# Reshaping an antibody Fv against cellulose synthase operon protein C

The starting design is an antibody Fv that sits against a mostly helical surface of cellulose synthase operon protein C from Enterobacteriaceae. The target sequence may represent just one domain of that protein. All structures and binding outcomes here are predicted by computation rather than measured.

Target: MLNLARKKPADAEQVYAYGLYMSGNGQDQAALTHLAALPASQWTDNIRELDTRLRSDQVIAQANRLRDGGQETQAIALLKQAARIRAHSLDAG

Starting design: VH: QVQLQQSGTELMRPGASVKISCKAFGYNFEYYFMNWMKQRPGQGLDWIGYIDPGDGDTTNNRKFKGKATLTVDRSSSTAYMELSSLTSEDSAVYYCARGDLVTLSFDYWGQGTLVTVSA VL: DIVLTQSPTYLAVSLGQRATISCRASESLILNDINNLHWYQQKPGQPPKLLIYRASDLQSGIPARFSGSGSRTDFTLTINPVETDDVATYYCQQALKLPYTFGSGTKLEIK

Predicted complex (target, then binder):
Amino acid sequence: MLNLARKKPADAEQVYAYGLYMSGNGQDQAALTHLAALPASQWTDNIRELDTRLRSDQVIAQANRLRDGGQETQAIALLKQAARIRAHSLDAG
Amino acid sequence: QVQLQQSGTELMRPGASVKISCKAFGYNFEYYFMNWMKQRPGQGLDWIGYIDPGDGDTTNNRKFKGKATLTVDRSSSTAYMELSSLTSEDSAVYYCARGDLVTLSFDYWGQGTLVTVSA
Amino acid sequence: DIVLTQSPTYLAVSLGQRATISCRASESLILNDINNLHWYQQKPGQPPKLLIYRASDLQSGIPARFSGSGSRTDFTLTINPVETDDVATYYCQQALKLPYTFGSGTKLEIK
Repeated sequence: MLNLARKKPADAEQVYAYGLYMSGNGQDQAALTHLAALPASQWTDNIRELDTRLRSDQVIAQANRLRDGGQETQAIALLKQAARIRAHSLDAG
Repeated sequence: QVQLQQSGTELMRPGASVKISCKAFGYNFEYYFMNWMKQRPGQGLDWIGYIDPGDGDTTNNRKFKGKATLTVDRSSSTAYMELSSLTSEDSAVYYCARGDLVTLSFDYWGQGTLVTVSA
Repeated sequence: DIVLTQSPTYLAVSLGQRATISCRASESLILNDINNLHWYQQKPGQPPKLLIYRASDLQSGIPARFSGSGSRTDFTLTINPVETDDVATYYCQQALKLPYTFGSGTKLEIK
């Protein structure tokens, strides 16, 4: 298992590959932090898509926890935000 | 950098209304709920409610129903809270704070707006 | 509404020593193995600042001498070692159920 992007995250392709590796190991927040270390001016479409997917997935997971805990109004509000994040994937927020 | 900038101190009379602003910088305003908190001098914090800036939907603490009305202006990335029928019990510092969607913590806060209601 | 009871109300600690602040919830804050409790620091004239989220996770930019522990209903914020910059009031906050609620606060002073 190769960790090249973790050791020298200066190349967008290496940052993306390591982000995918972290995501595949269930380390979504670590992956988001890793992507964010690359200056926004160097972000590729792959990095933006991965960032958007990871952020939306984390919001959906929180919504599911809230629904399971009986907080349906909050869960629905979060799902609207997850959908909004996916629809506006190019924003630097 | 994320920043929330609130409007200045308000000196008000009982029975009046006041509208406090919270302008957001450095992040996508529509992607995070905006929360409001009340803090009276020497007392703890009360959560007033939040607003979804994407569609204007609000969720309010029943303690503030009829007292606080939350709105947004998406074009200026500004949230507002209007306090109606002011009494001395409304004298407090009011904060806006960004709500993290994953943890539901308040990760960035405005500097606060002092509202003083006196006869 | 979920009530959060903090103790002590006032805490005086010598520089370099450990401060321990307690927060007890009127009902369990755990949901799917996540404790929905957050800690904030508030210095006079300033807004609160997030220190710890989900009971034990350190917010970015917060010194490692701050830590959180506990689960379900009993939670602790620990400051070790205490420094002069830590003079503040500390609040816990639950995010399990609406309305979100805060503890009454613990004021930390240096002896």

Numbering runs sequentially along each chain and follows no antibody scheme. Binder residues are marked VH or VL, and unmarked residues belong to the target.

In CDR-H2, VH D52, D55 and D57 form salt bridges with K80, and VH D52 also reaches R84. CDR-H1 and CDR-H3 lie against a patch that includes L78, Q81 and I85. CDR-L1 rests on R65, while CDR-L3 meets Q71 and Q74. Each mutant is compared with the baseline, the best design up to that point.

## 1. What does D to P at position 57 of VH do?

The mutant is expected to be a weaker binder and is set aside. VH D57 forms a salt bridge with K80, whereas proline only grazes R84, and the Fv adopts a different pose. Losing the charge is a likely cause, though proline may also constrain the loop.

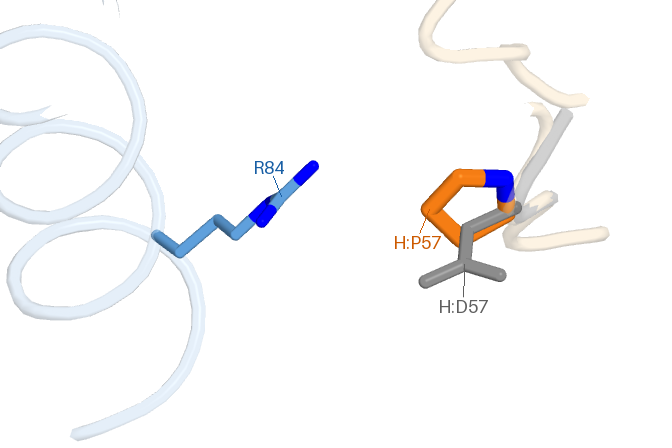
D to P at VH position 57 near target R84, with the old binder overlaid on the new pose, the old side chain gray, the new one orange and the target blue. Here and below, any dashes link polar atoms that lie close in one sampled model; the text goes by what most predictions agree on, which may be fewer bonds.

## 2. How does D to R at position 55 of VH fare with R to A at position 54 of VL?

The pair underperforms in silico, so the baseline stays. VH R55 trades a salt bridge with K80 for a positive charge near both K80 and R84, and the bridges from VH D52 to R84 and VH D57 to K80 disappear too. VL A54 gives up a hydrogen bond to Q62, while removing a like charge near R65. Repulsion in CDR-H2 is a plausible cause, but neither replacement is isolated.

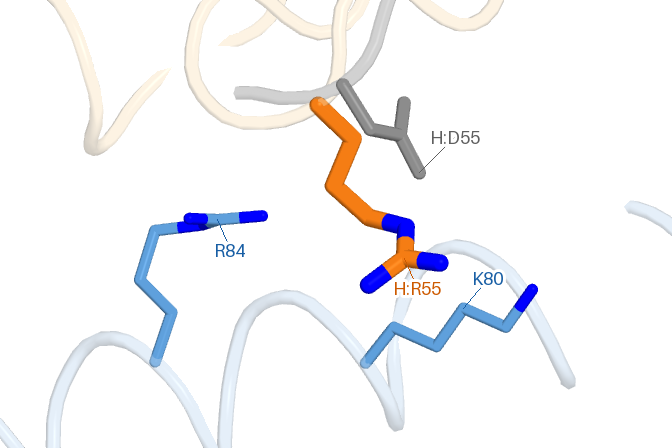
D to R at VH position 55, with target K80 and R84.

## 3. What follows from L to Y at position 31 of VL?

The calculation strongly disfavors this mutant, and it is dropped. VL L31 lies against R65 and G69, but with tyrosine no reliable pose emerges. The ring may be too bulky, although there are no dependable contacts to confirm that.

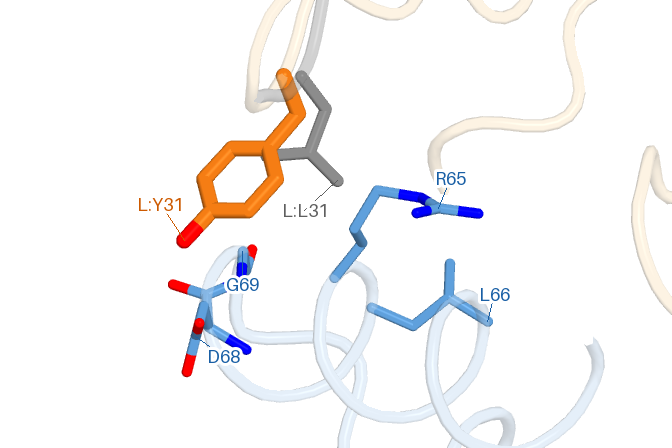
L to Y at VL position 31, with target R65, L66, D68 and G69.

## 4. What happens with N to E at position 32 of VL?

The modelled interaction gets stronger, and this mutant becomes the baseline. Asparagine simply rests on R65. Glutamate forms a salt bridge with it and also packs against A61 and Q62, so its charge and extra reach appear to suit this spot.

The pose shifts as well. VH L101 moves from V59 to I85, VH V102 meets R55, and VL L31 gains Q62, while VH Y31 leaves I85 and VH F33 leaves L78.

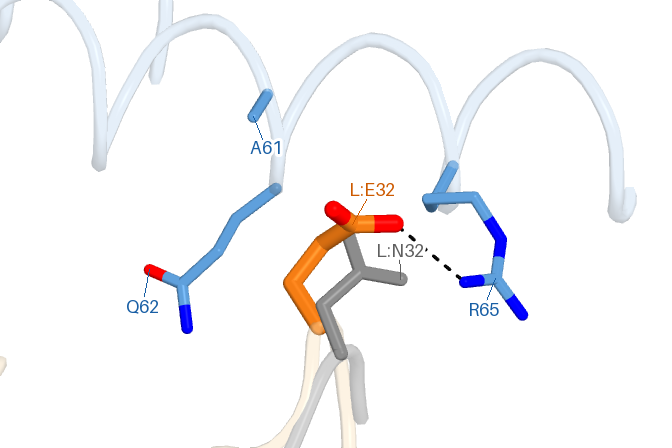
N to E at VL position 32, with target A61, Q62 and R65 and the old binder overlaid on the new pose.

## 5. Does L to D at position 101 of VH matter?

Predicted binding is about the same, and leucine stays. VH L101 packs against Q81 and I85. Aspartate keeps the I85 contact and exchanges Q81 for a salt bridge with R55. The new charge pair may just offset the lost packing and the cost of taking a carboxylate out of water.

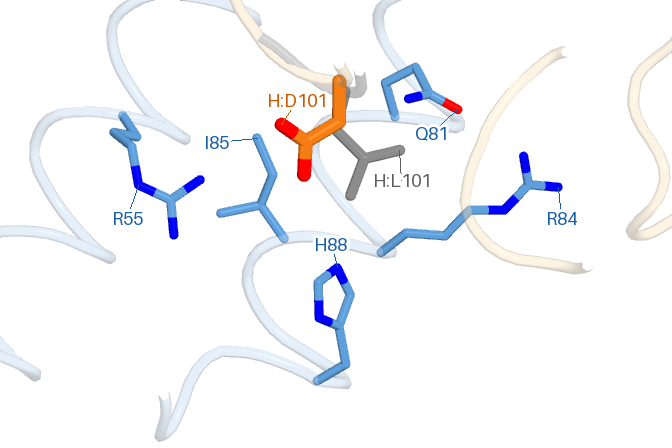
L to D at VH position 101, with target R55, Q81, R84, I85 and H88.

## 6. What about Y to H at position 32 of VH?

The calculation has no real preference, so the baseline holds. Tyrosine only brushes H88, and histidine makes no lasting contact with the target. There seems to be little interaction here to lose.

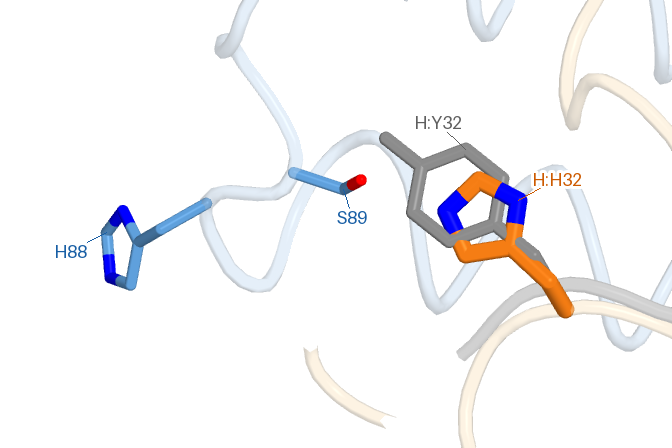
Y to H at VH position 32, with target H88 and S89.

## 7. What comes of L to F at both position 104 of VH and position 31 of VL?

The mutant is expected to be a much weaker binder and is discarded. In the baseline, VH L104 touches L78, and VL L31 fits against Q62, R65 and L66. With both phenylalanines, the complex cannot be placed with confidence. The earlier tyrosine result casts suspicion on a ring at VL position 31, but the VH replacement could contribute too.

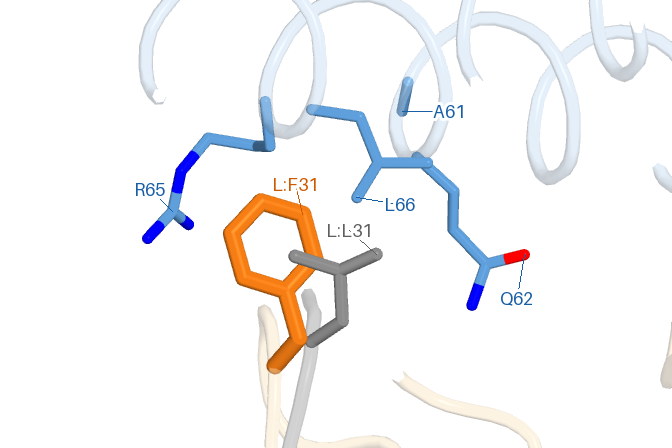
L to F at VL position 31, with target A61, Q62, R65 and L66 and the mutant overlaid on the earlier design's pose.

## 8. How do F to Y at position 33 and L to F at position 101 of VH work together?

They underperform by a wide margin in silico, and neither is kept. VH Y33 touches A77 and Q81 just as phenylalanine does, and VH F101 adds V59 to the contacts with Q81 and I85. Elsewhere, VH V102 moves from R55 to Q58, VL L31 loses Q62 and VL E32 loses A61. There are gains too, including a salt bridge from VH D55 to R84, so the contacts do not readily explain so large a drop.

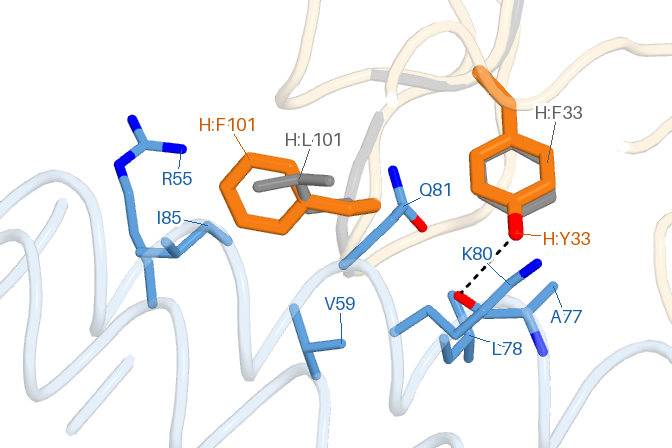
F to Y at VH position 33 and L to F at VH position 101, with target residues including V59, A77, Q81 and I85 and the old binder overlaid on the new pose.

## 9. What does L to F at position 101 of VH do alone?

The modelled interaction gets weaker, and the baseline keeps leucine. The ring contacts V59, L78 and Q81 but leaves I85, and the pose shifts. The same CDR-L1 contacts with Q62 and A61 are lost, and VL E32 now lies near the like charge of D68. Extra bulk may be displacing the Fv. Because the preceding pair fares worse still, tyrosine at VH position 33 probably adds a penalty in that combination.

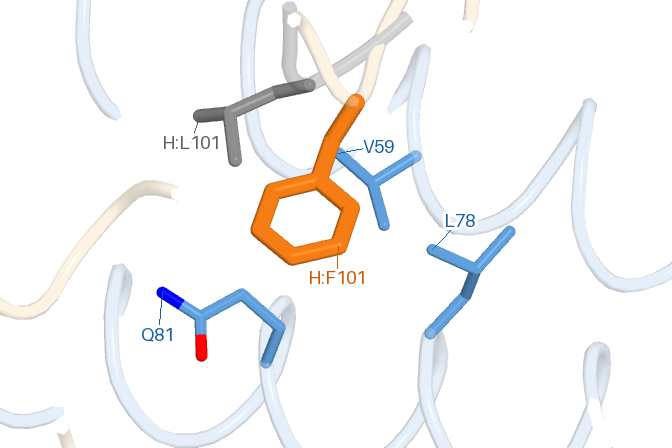
L to F at VH position 101, with target V59, L78 and Q81 and the old binder overlaid on the new pose.

## 10. What is the effect of Y to N at position 31 of VH?

The mutant performs about as well as the baseline in silico and is not adopted. VH Y31 packs against R84, A87 and H88 and hydrogen bonds to D91. Asparagine only skims R84, H88 and D91, which suggests that the tyrosine's contacts are worth less than they appear.

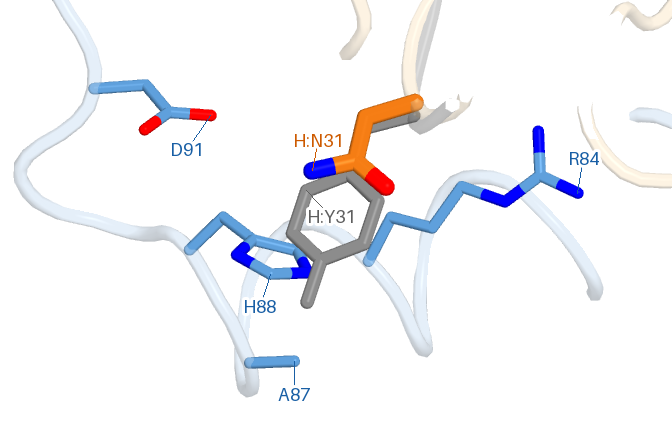
Y to N at VH position 31, with target R84, A87, H88 and D91.

## 11. How does D to L at position 55 of VH turn out?

It is disfavored by the calculation, so aspartate remains. Leucine can lie against K80 but cannot form a salt bridge with it. The pose shifts, and VH D52 loses its own bridge to K80. New backbone hydrogen bonds from VH E30 to Q81 and R84 apparently do not compensate. Both mutants lacking this aspartate point to a preference for negative charge here.

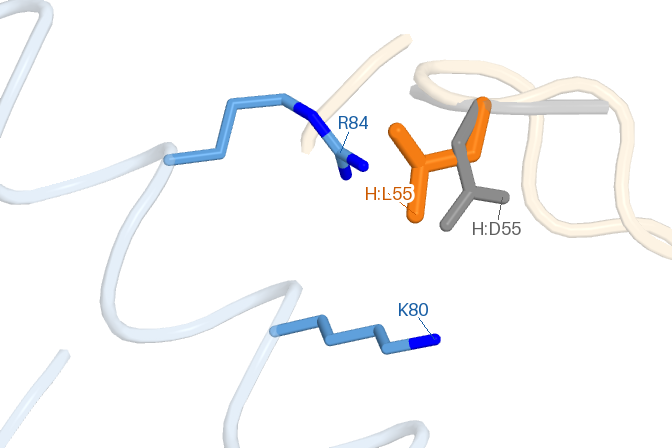
D to L at VH position 55, with target K80 and R84 and the old binder overlaid on the new pose.

## 12. What results from Y to T at position 32 of VH with L to I at position 98 of VL?

This mutant is expected to be a weaker binder and is not carried forward. VH position 32 exchanges a faint contact with H88 for a faint one with Q81. VL I98 keeps both the packing and the backbone hydrogen bond that leucine makes with Q74. These small differences explain neither the loss nor which replacement causes it.

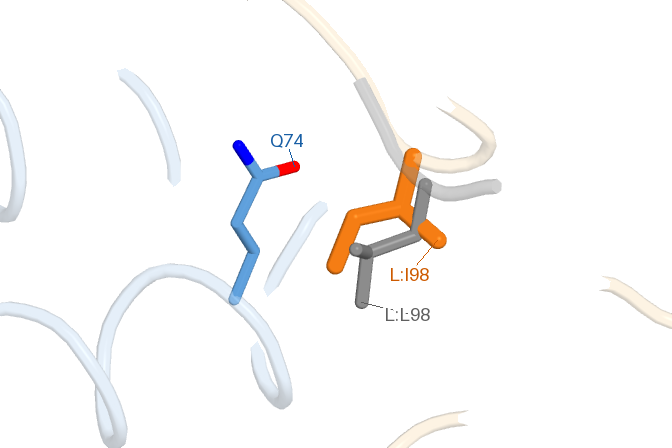
L to I at VL position 98, with target Q74.

## 13. What changes with F to M at position 33 of VH?

The mutant underperforms in silico, and phenylalanine stays. Methionine touches the same A77 and Q81, but the pose shifts. Once more, VH V102 leaves R55, VL L31 loses Q62 and VL E32 loses A61. The rigid ring may hold the Fv in place better than a flexible chain does.

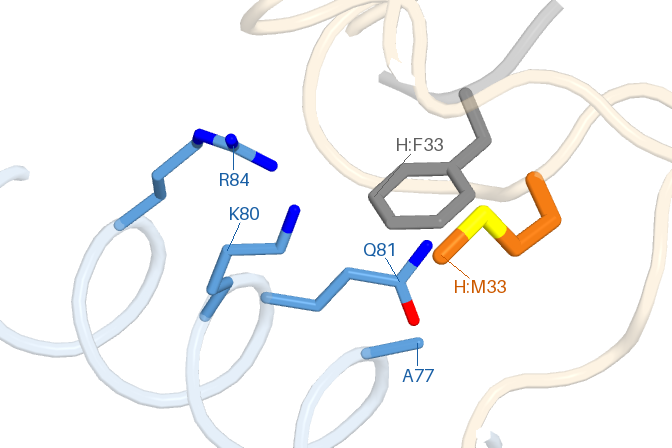
F to M at VH position 33, with target A77, K80, Q81 and R84.

## 14. Where do Y to W at position 32 and L to Q at position 104 of VH lead?

The pair is favored by the calculation, and both replacements enter the baseline. Tryptophan packs against H88, which tyrosine only brushes. Glutamine preserves leucine's contact with L78, while VH V102 loses one with V59. The larger ring's reach is an appealing explanation, but a more polar side chain at VH position 104 could also help, and the two effects are not separated.

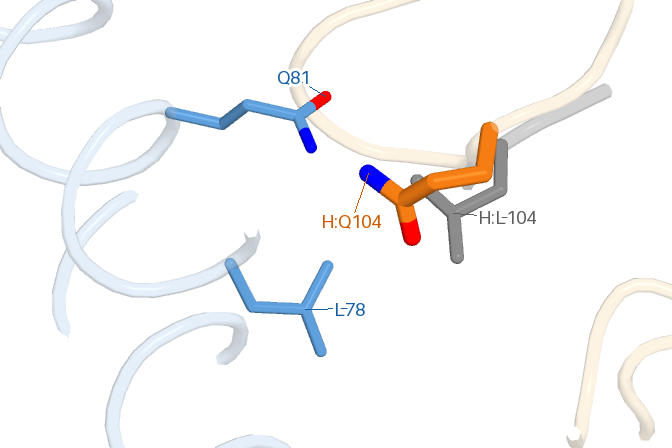
L to Q at VH position 104, with target L78 and Q81.

## 15. What do V to W at position 102 of VH and L to H at position 98 of VL bring?

The mutant outperforms in silico and takes over as the baseline. Valine touches R55 and I85, whereas tryptophan packs against L32 and R55 and hydrogen bonds to Q58. An indole suits such a mixed site because it offers both a broad face and a hydrogen bond donor. VL H98 keeps leucine's contacts with Q74, and VL N36 gains a hydrogen bond to Q62. The visible changes center on the tryptophan, though credit belongs to the pair.

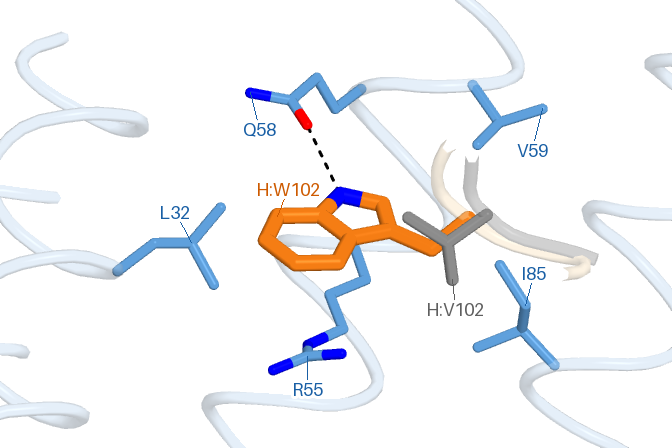
V to W at VH position 102, with target L32, R55, Q58, V59 and I85.

## 16. Do Y to H at position 31 and T to S at position 59 of VH make a difference?

The modelled interaction is essentially unchanged, and the baseline stands. Histidine only grazes R84, A87 and D91, giving up tyrosine's packing and its hydrogen bonds to R84 and D91. Serine loses threonine's marginal contact with T73. Neither original side chain appears to carry much of the interface.

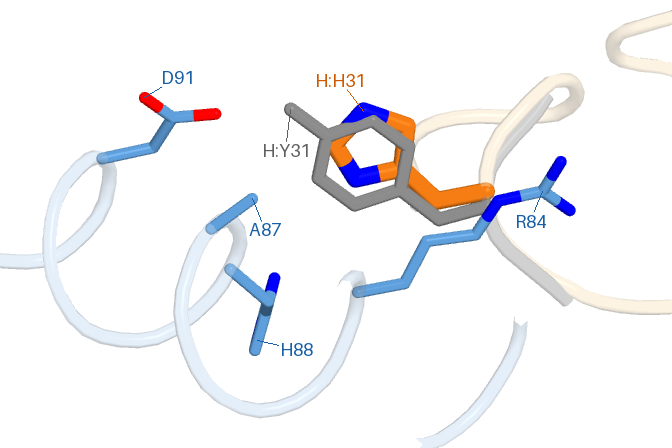
Y to H at VH position 31, with target R84, A87, H88 and D91.

## 17. What happens with Y to A at position 31 of VH?

The mutant is expected to bind about equally well, and tyrosine is retained. Alanine loses the hydrogen bond to D91 and the packing against R84 and A87, but still touches H88 and keeps the backbone hydrogen bond to R84. VH Y50 also picks up A77. Together with the asparagine and histidine results, this suggests that the tyrosine ring is dispensable.

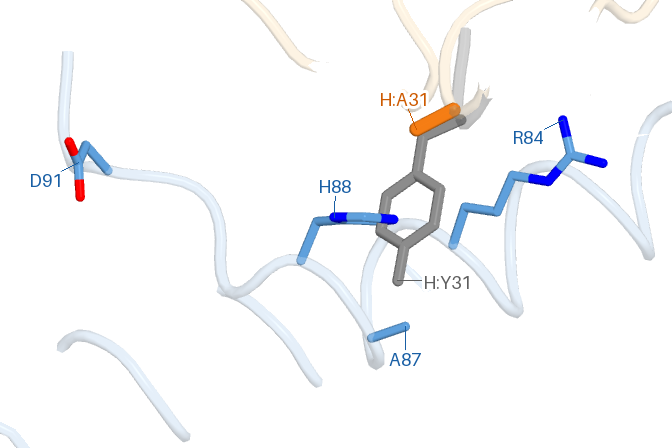
Y to A at VH position 31, with target R84, A87, H88 and D91.

## 18. How does W to V at position 102 of VH fare with H to E at position 98 of VL?

The modelled interaction gets much weaker, and the baseline is kept. Valine touches Q58 and V59 but lacks tryptophan's packing against L32 and R55 and its hydrogen bond to Q58. VL E98 still rests on Q74 but loses the backbone hydrogen bond. The pose shifts, taking VH L101 away from R84 and I85. Both replacements remove contacts, so either or both may be responsible.

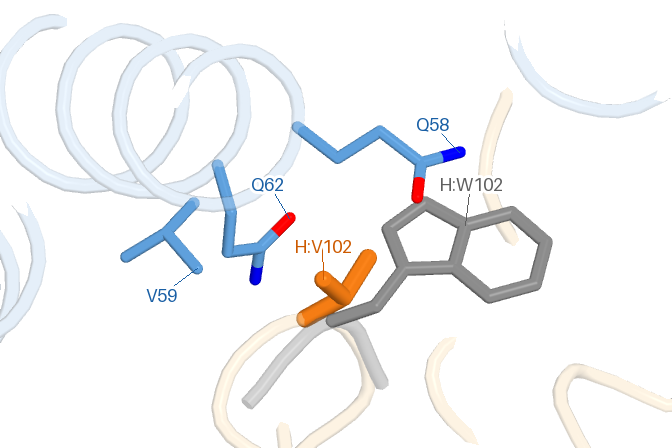
W to V at VH position 102, with target Q58, V59 and Q62 and the old binder overlaid on the new pose.

## The final design and what the target wants

The best design overall is mutant 15. It carries Y to W at position 32, V to W at position 102 and L to Q at position 104 of VH, along with N to E at position 32 and L to H at position 98 of VL. It is expected to be a much stronger binder than the starting design, and its interface is modelled with confidence.

Final design: VH: QVQLQQSGTELMRPGASVKISCKAFGYNFEYWFMNWMKQRPGQGLDWIGYIDPGDGDTTNNRKFKGKATLTVDRSSSTAYMELSSLTSEDSAVYYCARGDLWTQSFDYWGQGTLVTVSA VL: DIVLTQSPTYLAVSLGQRATISCRASESLILEDINNLHWYQQKPGQPPKLLIYRASDLQSGIPARFSGSGSRTDFTLTINPVETDDVATYYCQQALKHPYTFGSGTKLEIK

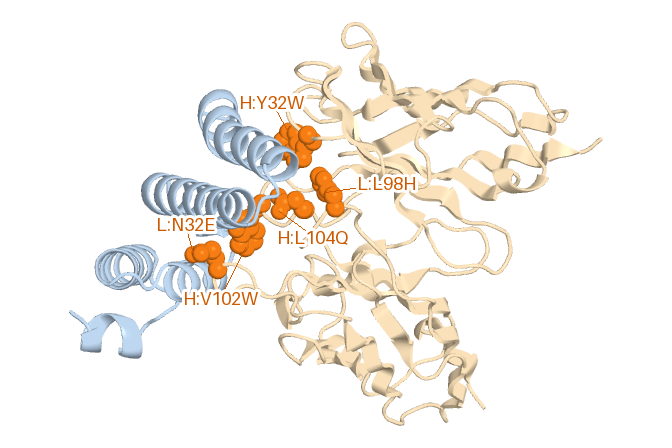
The whole final complex, with the target pale blue, the binder pale orange and the side chains that differ from the start as orange spheres.

The predictions favor acidic side chains opposite the target's basic residues: aspartates at VH positions 52, 55 and 57 facing K80 and R84, and glutamate at VL position 32 facing R65. Between these sites, they favor phenylalanine at VH position 33 against A77 and Q81, and leucine or aspartate at VH position 101 beside I85. Leucine at VL position 31 suits Q62, R65 and L66.

Two pairs are also favored, each supported only as a pair. One combines VH W32 on H88 with VH Q104 on L78. The other combines VH W102, against L32, R55 and Q58, with VL H98, which holds Q74 through packing and a backbone hydrogen bond. VH position 31 tolerates much smaller side chains despite its apparent involvement.

The calculations argue against removing or reversing the CDR-H2 charges, placing an aromatic ring at VL position 31 or VH position 101, and exchanging VH F33 for methionine or, probably, tyrosine. They also disfavor giving up VH W102 and VL H98 together for valine and glutamate.